# Fitting a minibinder to UPF0225 protein YC6258_04159

The site on UPF0225 protein YC6258_04159, from Gammaproteobacteria, combines aromatic and aliphatic side chains with a stretch rich in acidic ones. A binder must cover the nonpolar surface while making up for the water it displaces from charged groups and exposed backbone. All structures and binding effects described here are computed predictions, not measurements.

Target sequence: MTISVCPCGLGKTYQQCCGRYIEAGLPAPTPEALMRSRYCAYALKKITYLRKTWHPENCPELDLDELNSVEWIGLTVIHTEAGFKKGLVEFRARYRSAQGEGELHERSLFQKLKNRWVYVRPQSETP

Starting binder, 66 residues: NKEAEKEVEKLMREIKKEGKKTGVKTKKGFKKLIKKYKEKLPDLWNFLEKYYPNLEKFLRLAFIQI

Folding the sequences together gives this model.
Amino acid sequence: MTISVCPCGLGKTYQQCCGRYIEAGLPAPTPEALMRSRYCAYALKKITYLRKTWHPENCPELDLDELNSVEWIGLTVIHTEAGFKKGLVEFRARYRSAQGEGELHERSLFQKLKNRWVYVRPQSETP
Amino acid sequence: NKEAEKEVEKLMREIKKEGKKTGVKTKKGFKKLIKKYKEKLPDLWNFLEKYYPNLEKFLRLAFIQI
Repeated sequence: MTISVCPCGLGKTYQQCCGRYIEAGLPAPTPEALMRSRYCAYALKKITYLRKTWHPENCPELDLDELNSVEWIGLTVIHTEAGFKKGLVEFRARYRSAQGEGELHERSLFQKLKNRWVYVRPQSETP
Repeated sequence: NKEAEKEVEKLMREIKKEGKKTGVKTKKGFKKLIKKYKEKLPDLWNFLEKYYPNLEKFLRLAFIQI
């Protein structure tokens, strides 16, 4: 096993953490678990997993070269809400690229479809 | 450069807001959005490119969704 610590920041090994969902195919049990696994998928360039876990009506054009251009350097989950079929995860994710460092701050909406959590879209906030 | 950082953050927020409103999902759609801002704010764009050599690509990273 070449990856010892899970990129998602929970302190477990990848295999014992997000690897269960990404590699072993277990359904993520909560919106937070899904969100953390998607962060790891970005960090480890698992483009098929990102597509699989995206709401089918909202999945954008994904490009492996663009995924490869970003180094993810930290994740902080700020807030989570989990209902029966709807969820929300607020997080900050830091990254490094050839164009500089940045931070993604998103309140992400999740939905359970056919008994599996999927990412829907960012929550819209207009003043 | 603090002025450049401040202005690029403002630009990033504005472009993200417009992209969400119009439902940008493709590279082509993003490029059209960027073209509009380059034409609208050419002096700001030229200023920021001094500090962000590939400004378009930098702004595209802000559209990553997790």

At the outset, the binder's tail, I64 to I66, lies against the target's aromatic residues, while binder K25, K27 and R60 meet the acidic stretch. Each variant is built on and compared with the incumbent, the best design so far.

1. I66F is expected to reduce affinity. The binder's terminal isoleucine nestles among target M35, R38, Y39, Y42, W72, F91 and L104, whereas the phenylalanine variant cannot be placed reliably. The rigid ring may fit this largely nonpolar pocket less well.

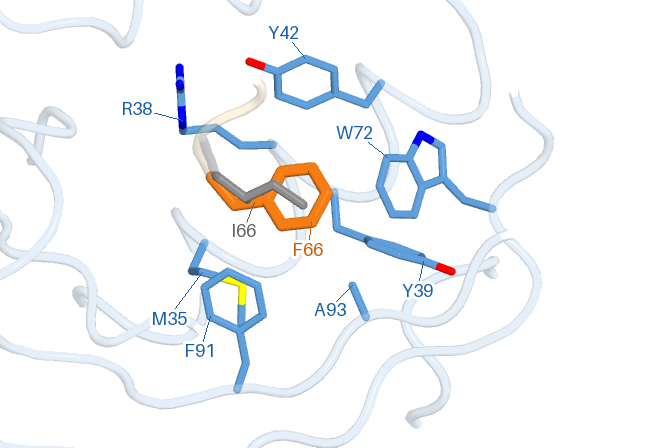
I66F beside target M35, Y39, Y42 and W72, with the old side chain gray, the new one orange and target residues blue. Dashes in these pictures mark polar contacts in a single prediction; the discussion ignores those that don't recur across predictions.

2. L61I, in helix 4, leaves predicted affinity about the same. Leucine rests against target Y95, and isoleucine keeps that contact while reaching V70. The added contact brings no evident advantage, so leucine stays.

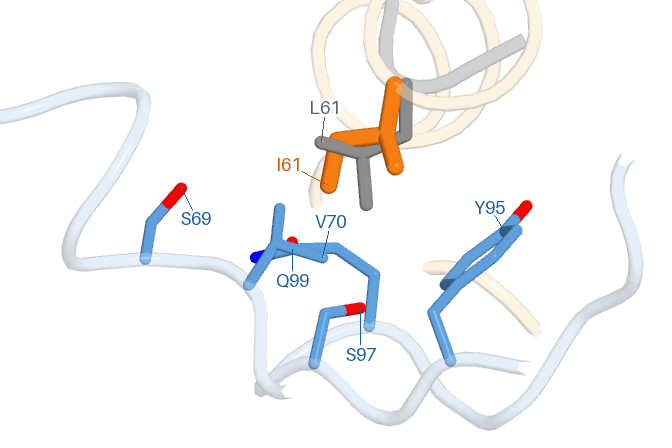
L61I with target V70, Y95 and S97.

3. F30R, in helix 2, is expected to enhance affinity greatly. Phenylalanine has no lasting contact with the target, but arginine forms a salt bridge with target E66 and a hydrogen bond to the backbone of E61. Its long, positively charged side chain probably suits this acidic stretch well enough to outweigh a lost contact between binder K57 and target Q99. This variant becomes the incumbent.

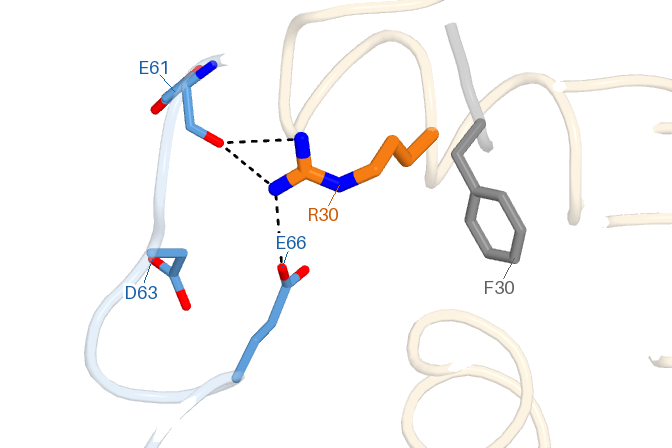
F30R with target E61, D63 and E66.

4. Q65P is strongly disfavored by the calculation. In the binder's tail, glutamine lies against target W54, Y119 and P122, and its backbone hydrogen-bonds to Y42. The proline variant yields no dependable model. Proline lacks an amide hydrogen and restricts the backbone, so it may distort the tail as well as remove glutamine's contacts.

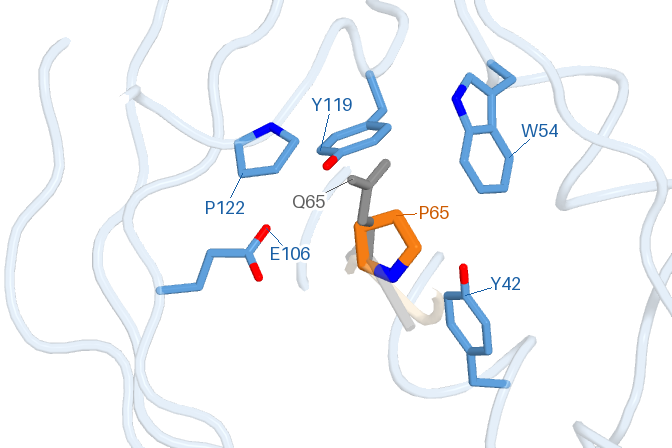
Q65P with target Y42, W54, Y119 and P122.

5. R60M and L61I together rank about level with the incumbent and are not kept. Methionine only grazes target E66, giving up arginine's salt bridge, while isoleucine touches V70 and Y95 as leucine now does. Elsewhere, target E106 loses a hydrogen bond with the backbone of binder I66 but gains salt bridges with binder K16 and K20, and the backbone of binder Q65 bonds to target R38. The arginine's bridge may be dispensable, or these gains may offset its loss.

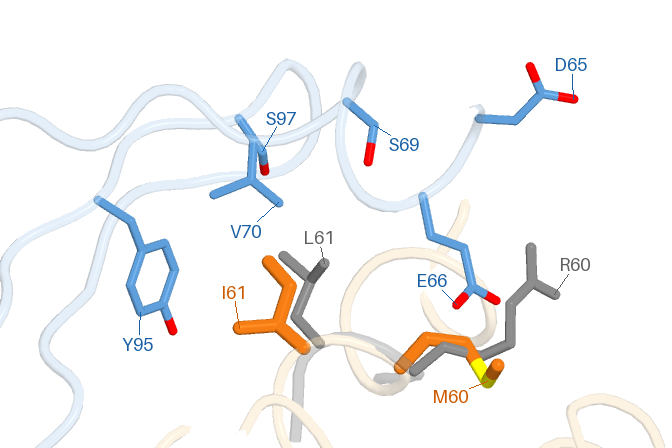
R60M and L61I with target E66, V70 and Y95.

6. R60E gives a poorer predicted binder. The salt bridge from helix 4 to target E66 is replaced by two neighboring negative charges, although binder K57 regains contact with target Q99. Since neutral methionine is tolerated in the preceding variant, repulsion is a likelier cause than the missing bridge alone.

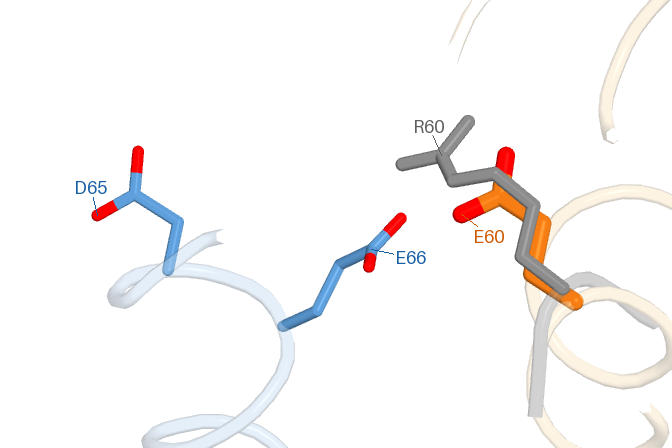
R60E with target D65 and E66.

7. K16Y, in helix 1, makes no appreciable difference to the ranking. Lysine brushes target L104, H105 and E106, whereas tyrosine settles against P122 and T126, and binder K20 gains a hydrogen bond to the backbone of target Q123. These new contacts apparently add little, and the incumbent stands.

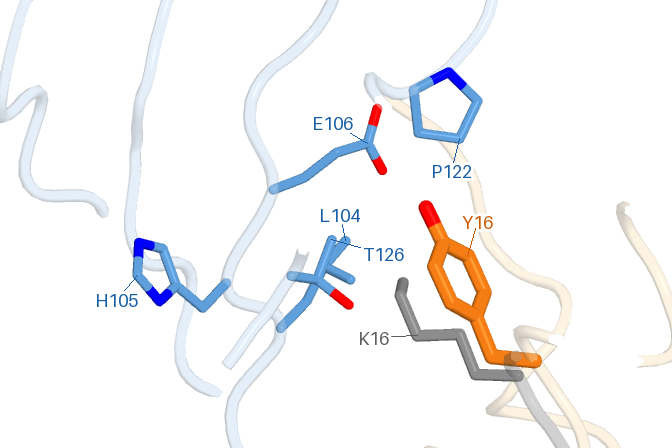
K16Y with target L104, E106, P122 and T126.

8. L61T is expected neither to help nor to hurt. The smaller, polar threonine gives up leucine's contact with target V70 but stays against Y95 and hydrogen-bonds to it. The position seems tolerant, with every side chain tried reaching that tyrosine. Leucine is retained.

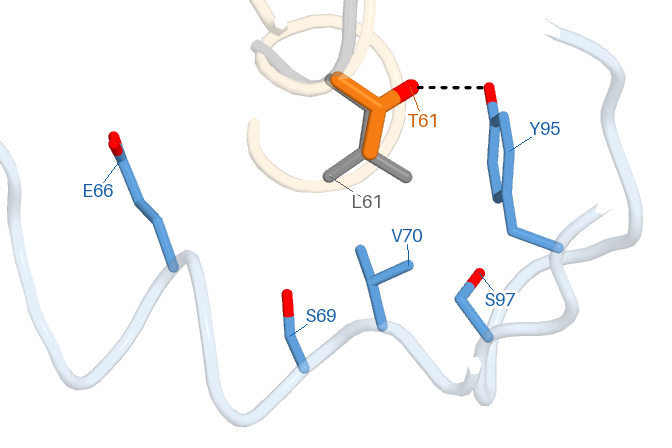
L61T with target S69, V70 and Y95.

9. K27R with K57E ranks worse. In helix 2, arginine reproduces lysine's salt bridge to target D63 and its backbone hydrogen bond to E61. In helix 4, glutamate forfeits the incumbent's salt bridge to target D65 and only skims S69. Contacts also shift elsewhere, including new bridges from binder K16 and K20 to target E106. Charge reversal near an acidic surface is the more plausible cause, but neither swap is tested alone.

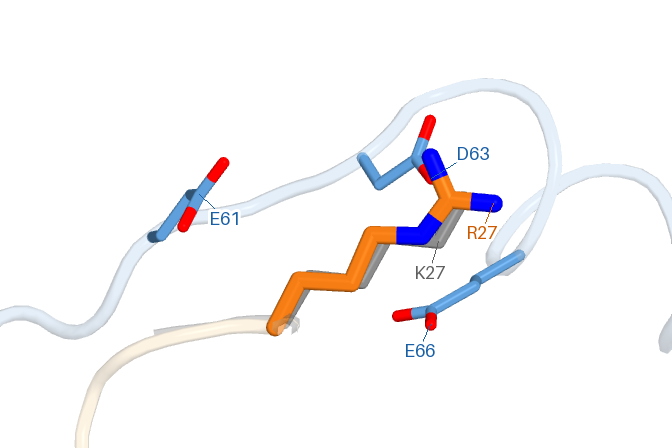
K27R with target E61, D63 and E66.

10. I66Y is expected to reduce affinity sharply. Isoleucine occupies the nonpolar pocket and, in this incumbent, hydrogen-bonds through its backbone to target E106. With tyrosine, no trustworthy placement emerges. It may share phenylalanine's problem of shape and add the cost of burying a hydroxyl group.

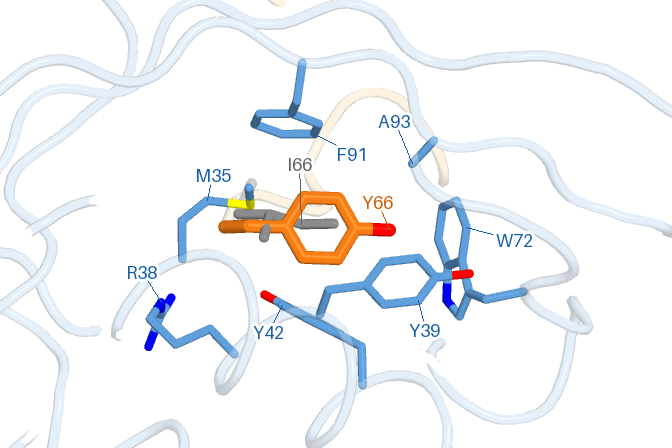
I66Y with target M35, Y39, W72 and F91.

11. N54D leaves the ranking essentially unchanged and is not carried forward. In this binder loop, asparagine lightly touches target Q99 and the similarly sized aspartate meets it more fully. A negative charge may be tolerated here because its partner is neutral.

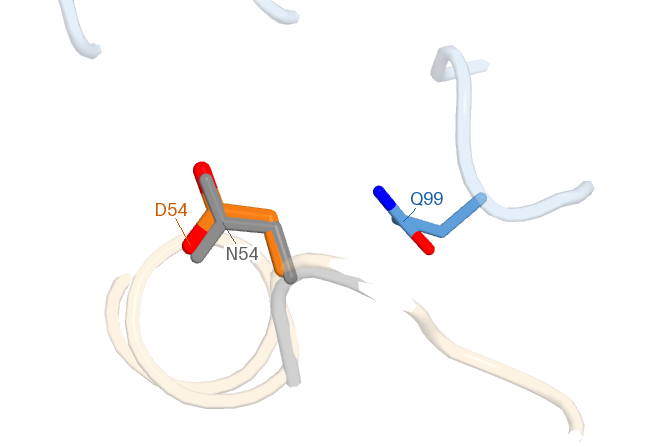
N54D with target Q99.

12. E3K, in helix 1, is favored by the calculation and joins F30R in the incumbent. Neither residue makes steady contact with the target, so contacts do not explain the result. A more positive binder might complement the acidic site at a distance, but that is conjecture.

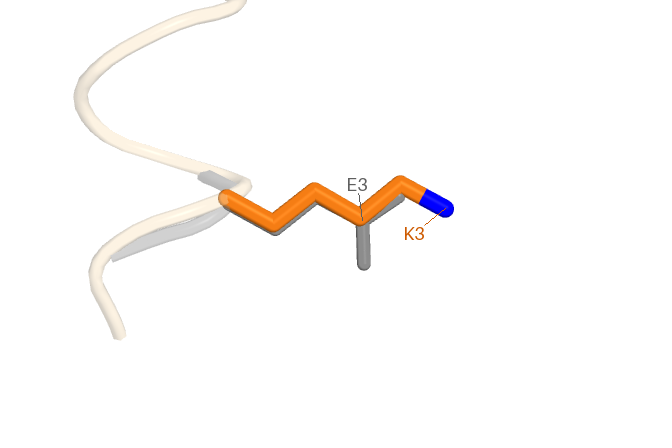
E3K, with no target residue near enough to be drawn.

13. I66F, tried on the new incumbent, is expected to hurt. This time the ring is modelled in the pocket, where it gains target A93 but no longer packs against R38 or L104. Its backbone bonds to target R38 in place of E106 and S108, and other contacts shift, with binder F58 leaving target Q99. The pocket seems to admit the larger residue only by reseating the tail.

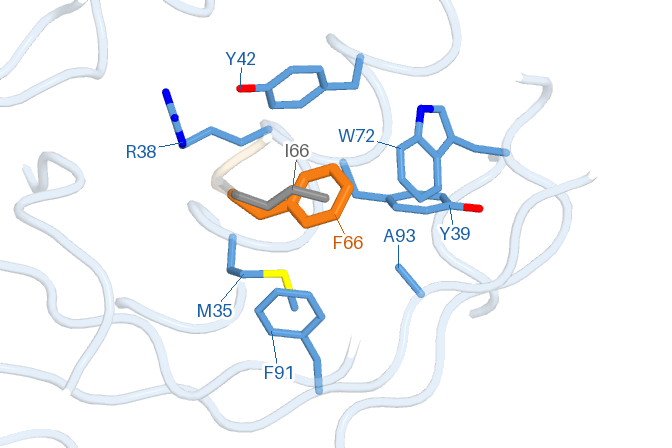
I66F with target R38, Y42, W72 and A93.

14. I66K makes a far poorer predicted binder. No reliable model shows what replaces isoleucine's pocket contacts. Lysine would presumably have to shed water from its charged tip to sit among nonpolar groups and near the positive target R38.

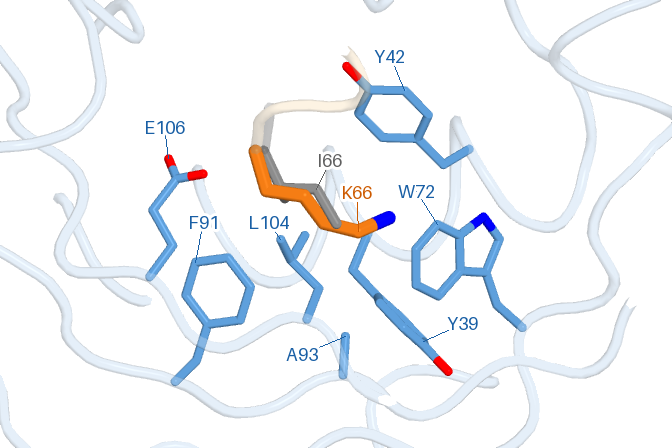
I66K with target Y39, W72, F91 and L104.

15. K20L and F58Y together are expected to enhance affinity, and both enter the incumbent. Leucine in helix 1 rests on target P122, as lysine does, and tyrosine in helix 4 keeps phenylalanine's contact with target Q99. Leucine may better match the nonpolar proline ring, and tyrosine the polar glutamine. The partners are unchanged, however, and neither swap can be credited separately.

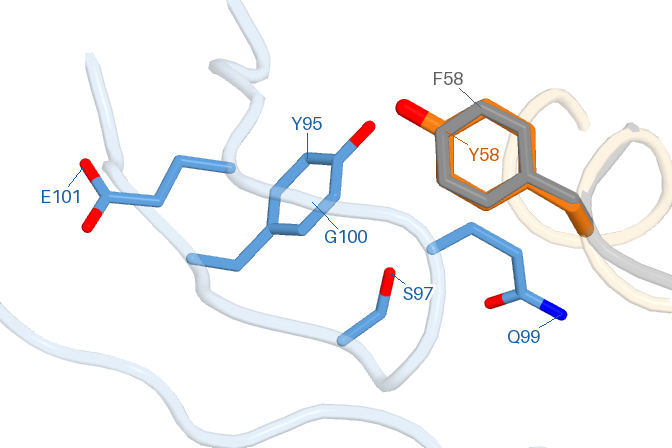
F58Y with target Y95, S97 and Q99.

16. I64N ranks far worse. Isoleucine in the binder's tail spans target Y42 and W72, while asparagine keeps only W72. Binder Q65 gains a hydrogen bond to target Y119, but binder I66 loses its bond to target E106, and binder Y52 leaves target Q99. A polar amide is probably a poor cover for these aromatic rings.

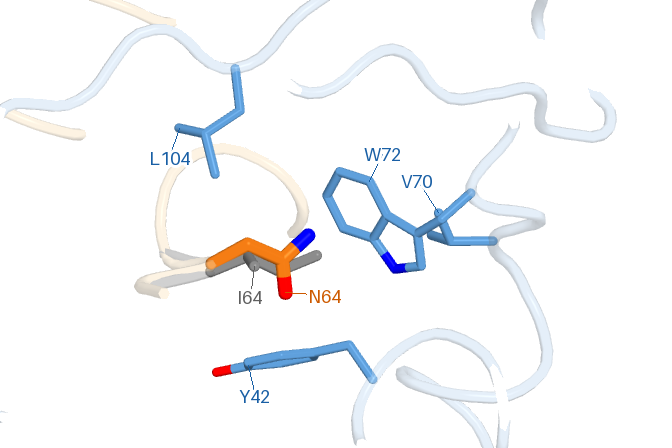
I64N with target Y42, V70, W72 and L104.

The best design carries E3K, K20L, F30R and F58Y. It ranks far better than the start, and its interface is predicted with confidence.

Final binder: NKKAEKEVEKLMREIKKEGLKTGVKTKKGRKKLIKKYKEKLPDLWNFLEKYYPNLEKYLRLAFIQI

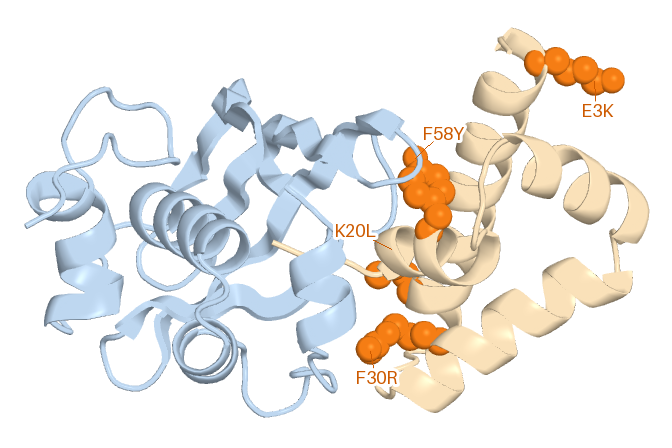
The final complex, with the target pale blue, the binder pale orange and side chains that differ from the start as orange spheres.

Against this target, the predictions favor a tail that fits the aromatic surface closely. Binder I66 is preferred over aromatic or charged replacements in the pocket, nonpolar I64 over asparagine against target Y42 and W72, and Q65 over proline between them.

Along the acidic stretch, they favor positive side chains backed by main-chain hydrogen bonds. Binder R30, paired with target E66, has the clearest support, while binder K27 pairs with target D63 and binder K25 holds the target backbone at E57 and E61. Glutamate is best avoided at binder position 60, and probably at 57. Binder L20 and Y58 are favored as a pair, as is K3 away from the interface, whereas positions 16, 54 and 61 accept the swaps tried with little predicted effect.